# Tuning a nanobody against a bacterial adhesin domain-containing protein

The starting design was a nanobody (VHH) of 126 residues, set against a bacterial adhesin domain-containing protein with its long CDR3 loop lying across the target's strands. Every structure and effect on binding described here is a computer model's best guess, not a measurement.

The target, possibly one domain of the full protein: MNIVKITNGKLELRKPNGSLIRTIKSSGVINGDINQDGSLILVTTDKGQVELRKESGSLIRTIASTNSTNARFSGQDILVTKTNGKIEVRKESGSLIRTI

The starting nanobody: EVQLVESGGGVVQPGGSLRLSCAASGFIFRLSVMYWYRQAAGIERELIASITPSSGTYYVDSVKGRFTISRDNSENTMYLQMNSLRAEDTGLYYCAKQEINEGYGSSESESPKLVWGQGTLVTVSS

Here is the predicted structure of the unmutated complex.
């Protein structure tokens, strides 16, 4: 199972043994996540954006455009933490389901 | 090792001012979202302010216009300037940072995990 690793704002996709597969985003990354089968990656940026990307690094869509501090996969959904401490539950499409 | 050390708490009269500091070490401060929380007796910790790497800020309504969060990335220090203090501002004030979420998806927890300082006590009384 592949993993993501953040070093100095760079988000890297790596094999379990630590070997680099590719750089997903070269700077400005403050958080990242990868789904269970390794096919999708979330990138949270220092500008408060949440990006959904393929494992190839290709941008699928921006899930949240401002004020985000983290994003994690939860089943089929995405949990986005906001600067006010609230958590948005969103579909992979970016559609807001609820705020907790 | 991550360390967050708050200072600057004390006893002040209503209407007074205090400036809290949070000295940080053991992580890349300039890339971290930083937080101030406070805890009054018998109440859960309350987020009162946050600041992003790009210096975007959030304030809870009860402190807007009275409190100012800031950061000095060259000194690895976050500040909270507290003006027009009120009795209800009394409490233990905590500096916090968000843990970096990386590696495998940790779908078991909905809330972000935070690293906490030890707190500094602010008492507002006549």
């Amino acid at each position: 199972m592949n993993i993501v690793k953040i070093t100095n704002g760079k988000l890297e996709l790596r094999k379990p043994n630590g070997s680099l597969i590719r750089t997903i985003k070269s700077s400005g990354v403050i958080n990242g996540d990868i789904n269970q089968d390794g096919s999708l990656i979330l990138v949270t940026t220092d500008k408060g954006q949440v990006e959904l990307r393929k494992e190839s690094g290709s941008l699928i869509r921006t899930i949240a455009s401002t004020n985000s501090t983290n994003a994690r996969f939860s089943g089929q959904d995405i949990l986005v933490t906001k600067t006010n401490g609230k958590i948005e539950v969103r579909k992979e499409s970016g559609s807001l389901i609820r705020t907790i | 090792e991550v360390q967050l050390v708050e200072s600057g708490g004390g006893v002040v009269q209503p209407g007074g001012s205090l400036r809290l500091s949070c000295a940080a070490s053991g992580f890349i401060f300039r890339l971290s979202v930083m937080y101030w929380y406070r805890q009054a007796a018998g109440i859960e910790r309350e987020l009162i302010a946050s600041i992003t790497p790009s210096s975007g800020t959030y304030y809870v309504d009860s402190v807007k216009g009275r409190f100012t969060i800031s950061r000095d990335n060259s000194e690895n220090t976050m500040y909270l300037q507290m003006n027009s203090l009120r009795a209800e501002d009394t409490g233990l004030y905590y500096c916090a940072k968000q843990e970096i979420n990386e590696g495998y998806g940790s779908s078991e927890s909905e809330s972000p995990k935070l690293v906490w300082g030890q707190g500094t006590l602010v008492t507002v009384s006549s």

Residues are numbered sequentially along each chain, without an antibody numbering scheme.

In CDR1, the binder's I28 and L31 leaned on target N8, and V33 met target T69. In CDR2, P53 and S54 sat at target D46, while S50, Y58 and framework residue L47 gathered around the target loop holding T83 and N84. CDR3 covered the most ground. Its Q98 lay against target T69 and N70, N101 hydrogen-bonded to target N31 and G32, and residues 102 to 104 reached the target's N-terminal stretch. Further along, S109, E110 and P112 shared a patch formed by target R72, L79 and T81.

Each trial altered the best design so far, called the parent.

## 1. Positions 100 and 109

Swapping I to V at position 100 and S to G at position 109, both in CDR3, left predicted binding about the same. Valine, a carbon shorter than isoleucine, grazed target I6, I30 and N31 just as lightly. Glycine gave up the hydrogen bond from the S109 backbone to target R72, apparently at little net cost. The starting design remained the parent.

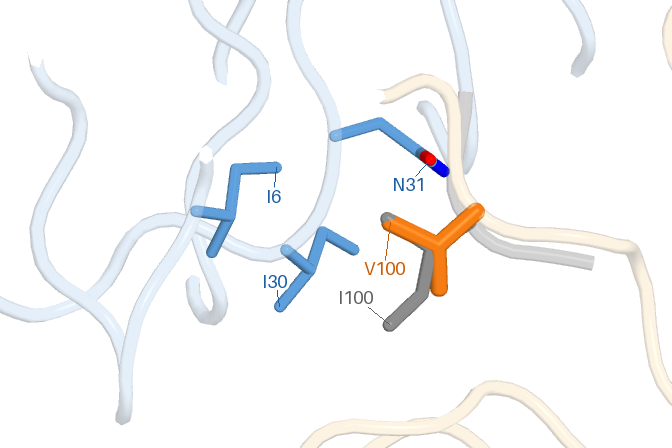
The I to V swap at position 100 beside target I6, I30 and N31, with the old side chain in gray, the new one in orange and target residues in blue. The close-ups each come from a single predicted structure, whose polar contacts are dashed; some don't hold up in repeat predictions, and the text doesn't count them.

## 2. Positions 33 and 103

Together, V to K at position 33 in CDR1 and G to F at position 103 in CDR3 were predicted to weaken binding severely. In the parent, V33 rested on target T69, and G103 made a backbone hydrogen bond with target V4. The variant could not be placed reliably, so its contacts are unknown. A charge at a packing site or a ring in place of glycine could each have spoiled the fit. Neither swap was kept.

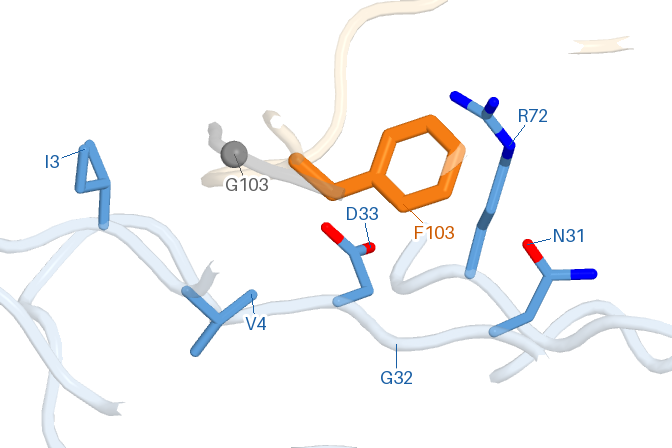
The G to F swap at position 103, with target I3, V4, N31, G32, D33 and R72.

## 3. Positions 102 and 106

The modelled interaction hardly changed with E to H at position 102 and S to W at position 106. Within CDR3, E102 had hydrogen-bonded to the backbone of target I6, whereas histidine only brushed target V4. S106 had skimmed target D33 and R72, and tryptophan, for all its surface, barely reached target Q36. The parent stayed.

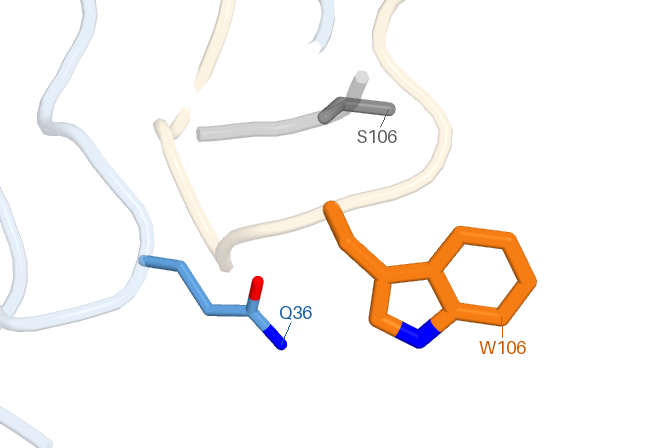
The S to W swap at position 106 near target Q36, with the old binder laid onto the new pose.

## 4. Positions 101 and 103

Changing N to D at position 101 and G to N at position 103 was predicted to destabilize the complex greatly. No trustworthy pose emerged, and both CDR3 swaps were dropped. N101 had hydrogen-bonded to the backbone of target G32, and aspartate has a similar shape but lacks the amide that donates such a bond. Position 103 also lost its flexible glycine, as in trial 2, so either swap could have been responsible.

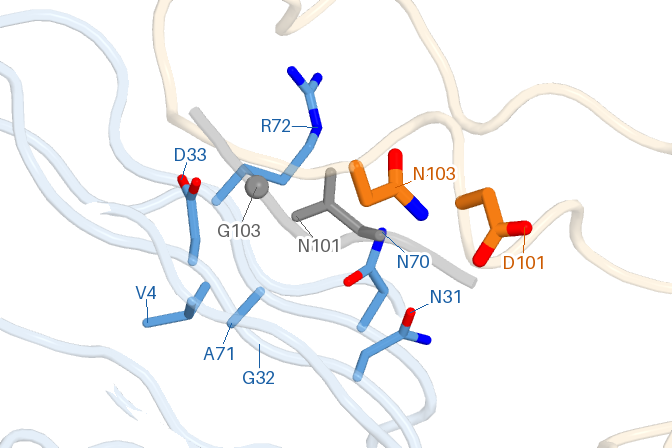
N to D at position 101 and G to N at position 103, laid onto the parent's pose near target V4, N31, G32 and R72.

## 5. Positions 98 and 112

With Q to L at position 98 and P to N at position 112, the modelled interaction got much weaker. Leucine still lay against target T69 and N70 but could not reproduce glutamine's hydrogen bond to the T69 backbone. Toward the other end of CDR3, asparagine replaced proline's packing on target T81 with a hydrogen bond. The binder's N101 also lost its backbone bond to target N31. Removing a polar anchor, a rigid proline or both may have loosened the loop, and the pair was discarded.

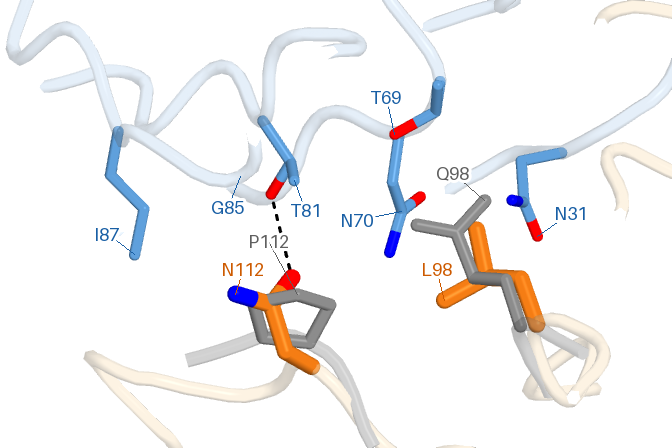
Q to L at position 98 and P to N at position 112, with target residues including T69, N70 and T81.

## 6. Positions 100 and 106

I to N at position 100, paired with S to Y at position 106, was predicted to weaken binding. Asparagine lost isoleucine's light touch on target I6, and tyrosine made only glancing contact with target M1, D33 and I34. Elsewhere, CDR3 gained contacts with target V4 and K5, but Q98 lost its bond to the target T69 backbone. That may have been a poor exchange, and the parent stood.

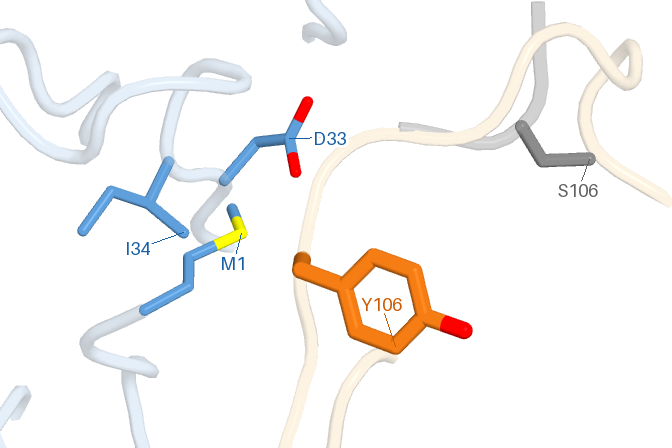
The S to Y swap at position 106 near target M1, D33 and I34, with the old binder laid onto the new pose.

## 7. Positions 98 and 110

Swapping Q to S at position 98 and E to M at position 110 made the modelled interaction far weaker. Serine, probably too short to reach target T69 and N70, held no lasting contact. Methionine settled against the target's hydrophobic L79 and I100, but the backbone bond from position 110 to target R72 disappeared. Neither was retained. Along with trial 5, this suggested that Q98 mattered, though it was never changed alone.

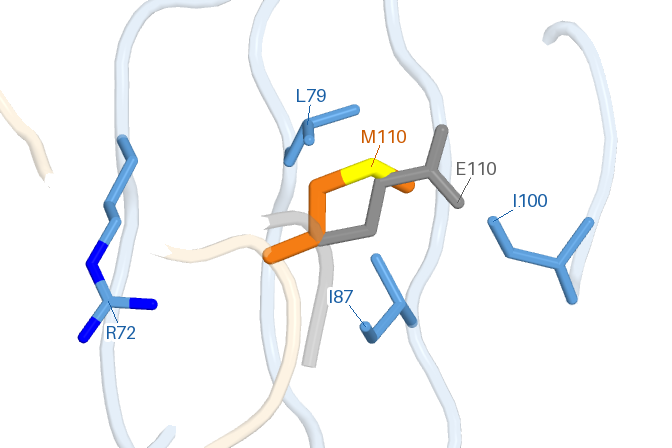
The E to M swap at position 110, with target R72, L79, I87 and I100.

## 8. Positions 54 and 111

S to R at position 54 in CDR2 and S to Y at position 111 in CDR3 were predicted to strengthen binding. S54 had hydrogen-bonded to the backbone of target D46. The longer arginine lay along target D46 and K47 and formed a salt bridge with D46, which plausibly outweighed repulsion from the nearby lysine. Tyrosine only grazed target I87, while the binder's E99 gained a backbone bond to target N31. Both swaps entered the new parent.

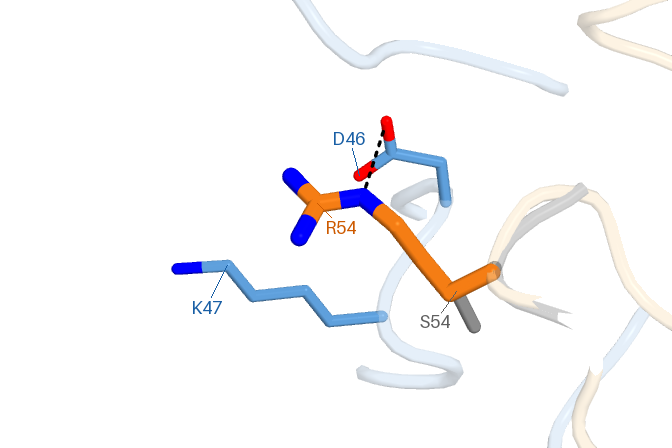
The S to R swap at position 54, with target D46 and K47.

## 9. Positions 31 and 54

The combination of L to V at position 31 and R to Y at position 54 was predicted to destabilize the complex sharply. In CDR1, leucine and valine alike made only faint contact. Tyrosine still rested on target D46 but had no charge for a salt bridge, and the neighbouring binder P53 lost its hold on D46 too. The contacts pointed toward position 54 as the likelier cause. The parent was unchanged.

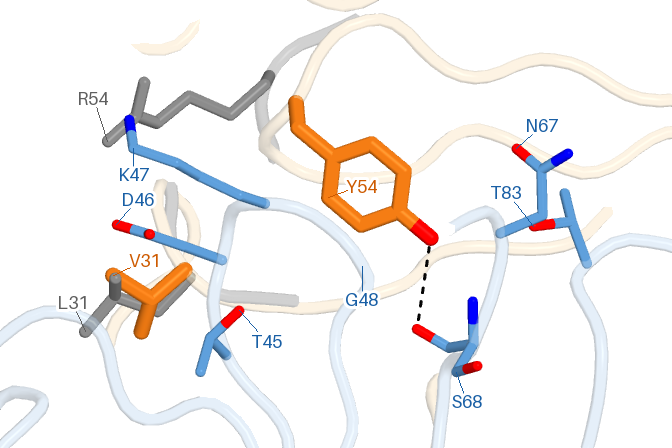
R to Y at position 54 and L to V at position 31, with target residues including T45, D46 and K47.

## 10. Positions 100 and 101

The modelled interaction became much weaker after swapping I to D at position 100 and N to Q at position 101. In this parent, the binder's I100 sat against target I6, a hydrophobic contact that charged aspartate abandoned. N101 had hydrogen-bonded to target N31, G32 and N70, but glutamine merely brushed them, perhaps because its extra carbon misplaced the amide. Binder Q98 and E99 lost hydrogen bonds as well, and the variant was set aside.

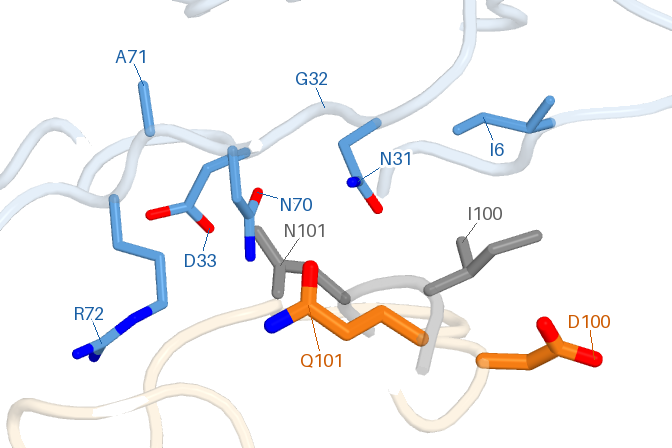
N to Q at position 101 and I to D at position 100, with target residues including I6, N31, G32 and N70.

## 11. Positions 31 and 54

L to F at position 31, with R back to S at position 54, was predicted to weaken binding. Phenylalanine nestled against target N8 and G9, which leucine had only skimmed. Serine recovered its bond to the target D46 backbone, but the salt bridge was gone, as was the bond from binder E99 to target N31. The added packing apparently did not compensate, so the parent kept L31 and R54.

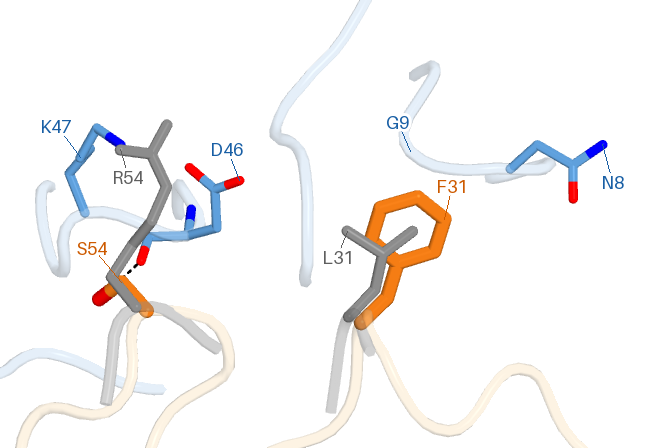
L to F at position 31 and R to S at position 54, with target N8, G9, D46 and K47.

## 12. Positions 31 and 111

Pairing L to F at position 31 with Y to P at position 111 gave a weaker modelled interaction. Phenylalanine again met target N8 and G9, while position 111 exchanged a faint contact with target I87 for one with target R72. These contacts do not explain the decline. Proline may have constrained CDR3 awkwardly, or phenylalanine may have been a liability in both trials. Neither went forward.

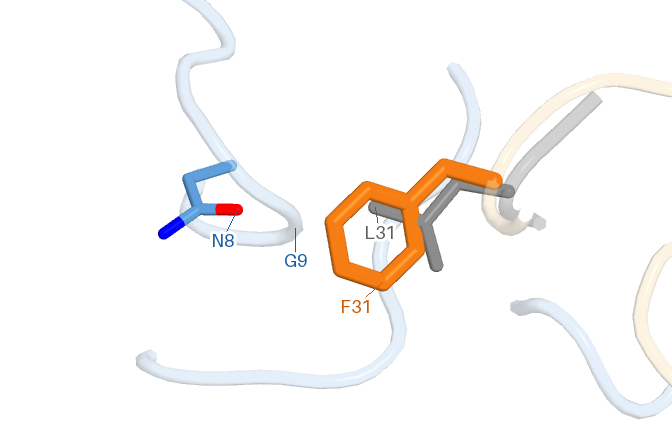
The L to F swap at position 31, with target N8 and G9.

## 13. Positions 100 and 102

Swapping I to H at position 100 and E to Y at position 102 was predicted to stabilize the complex. Histidine's ring preserved the packing against target I6. E102 had no consistent contact in this parent, whereas Y102 made a backbone hydrogen bond with target V4. Nearby, binder Q98 traded its bond to the target T69 backbone for one to N70, N101 added a bond to target N31, and Y104 met target Q36. The gain may have come from the loop resettling, and this variant became the parent.

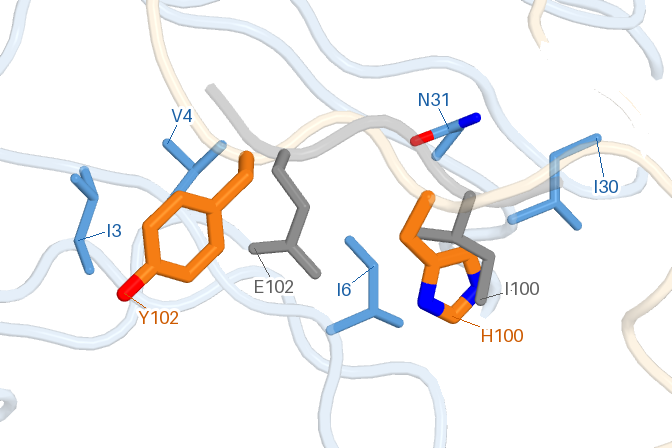
I to H at position 100 and E to Y at position 102, with target I3, V4, I6, I30 and N31.

## 14. Positions 102 and 110

With Y to K at position 102 and E to Y at position 110, the modelled interaction got stronger. Lysine found no steady partner, and the backbone bond to target V4 lapsed. Y110 kept glutamate's backbone bond to target R72 and its packing against target L79 and I100, then added a hydrogen bond to target R98. A ring with a polar tip seems well suited to a hydrophobic patch edged by arginine, though the swap was not tested alone. Both were carried forward.

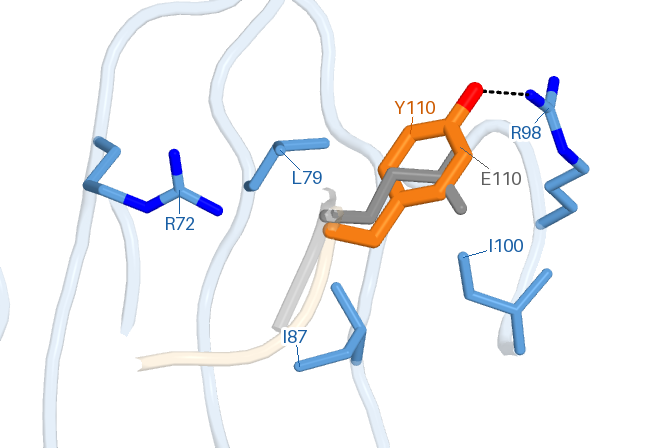
The E to Y swap at position 110, with target R72, L79, I87, R98 and I100.

## 15. Positions 28 and 33

In CDR1, I to Q at position 28 and V to W at position 33 were predicted to weaken binding greatly. Glutamine touched target N8 as isoleucine had, and tryptophan kept valine's contact with target T69 while extending to T83. The contacts alone leave the result unexplained, although tryptophan's bulk may have crowded the site. The parent was retained.

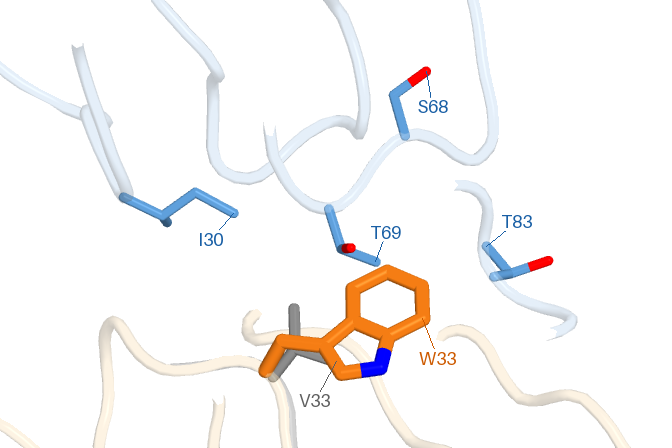
The V to W swap at position 33, with target I30, S68, T69 and T83.

## 16. Positions 100 and 107

H to T at position 100 and S to G at position 107 were predicted to destabilize the complex. The smaller threonine only grazed target I6, where histidine had packed, and glycine lost serine's faint touch on target R72. Binder E99 lost its bond to target N31, and Y104 came away from target N35 and Q36. Reduced packing or a floppier CDR3 could account for this, and neither swap was adopted.

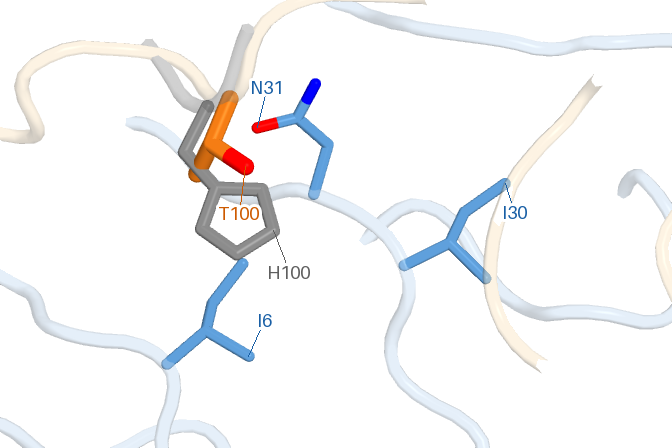
The H to T swap at position 100, with target I6, I30 and N31.

## The final design

The best design came from trial 14. It carried S to R at position 54, I to H at 100, E to K at 102, E to Y at 110 and S to Y at 111. Its interface was confidently modelled, and its predicted binding was far stronger than the starting design's.

Its sequence: EVQLVESGGGVVQPGGSLRLSCAASGFIFRLSVMYWYRQAAGIERELIASITPRSGTYYVDSVKGRFTISRDNSENTMYLQMNSLRAEDTGLYYCAKQEHNKGYGSSESYYPKLVWGQGTLVTVSS

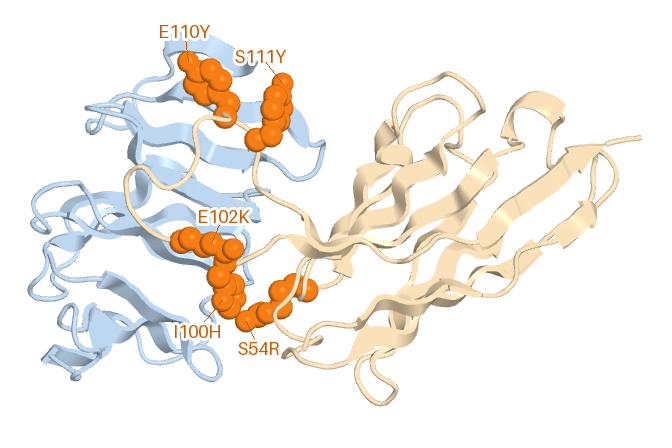
The whole final complex, with the target in pale blue, the binder in pale orange and side chains that differ from the start as orange spheres.

## What this target wants from a binder

Because the swaps came in pairs, preferences at single positions are inferences. The predictions favored a polar core in CDR3, with glutamine at 98 bonding to target T69 and N70, and asparagine at 101 bonding to target N31, G32, N70 and A71. Beside it, they favored a side chain at 100 able to pack against target I6, such as histidine.

Farther out, the predictions favored arginine at 54 to pair with target D46, and tyrosine at 110 to cover target L79 and I100 while reaching R98. Compact V33 and P112 remained against target T69 and T81, and the untested L47, S50 and Y58 held the target's T83 and N84 loop. Position 102 appeared tolerant of varied side chains.

The modelled outcomes argued against replacing the amides at 98 and 101, even with close relatives, and against removing the positive charge at 54. Bulky or charged residues at 33, larger residues in place of glycine at 103, and small polar or acidic residues at 100 also appeared only in variants predicted to bind more weakly. Extra contact was not enough by itself, since larger rings at 31 and 33 touched more of the target in designs whose predicted binding still fell.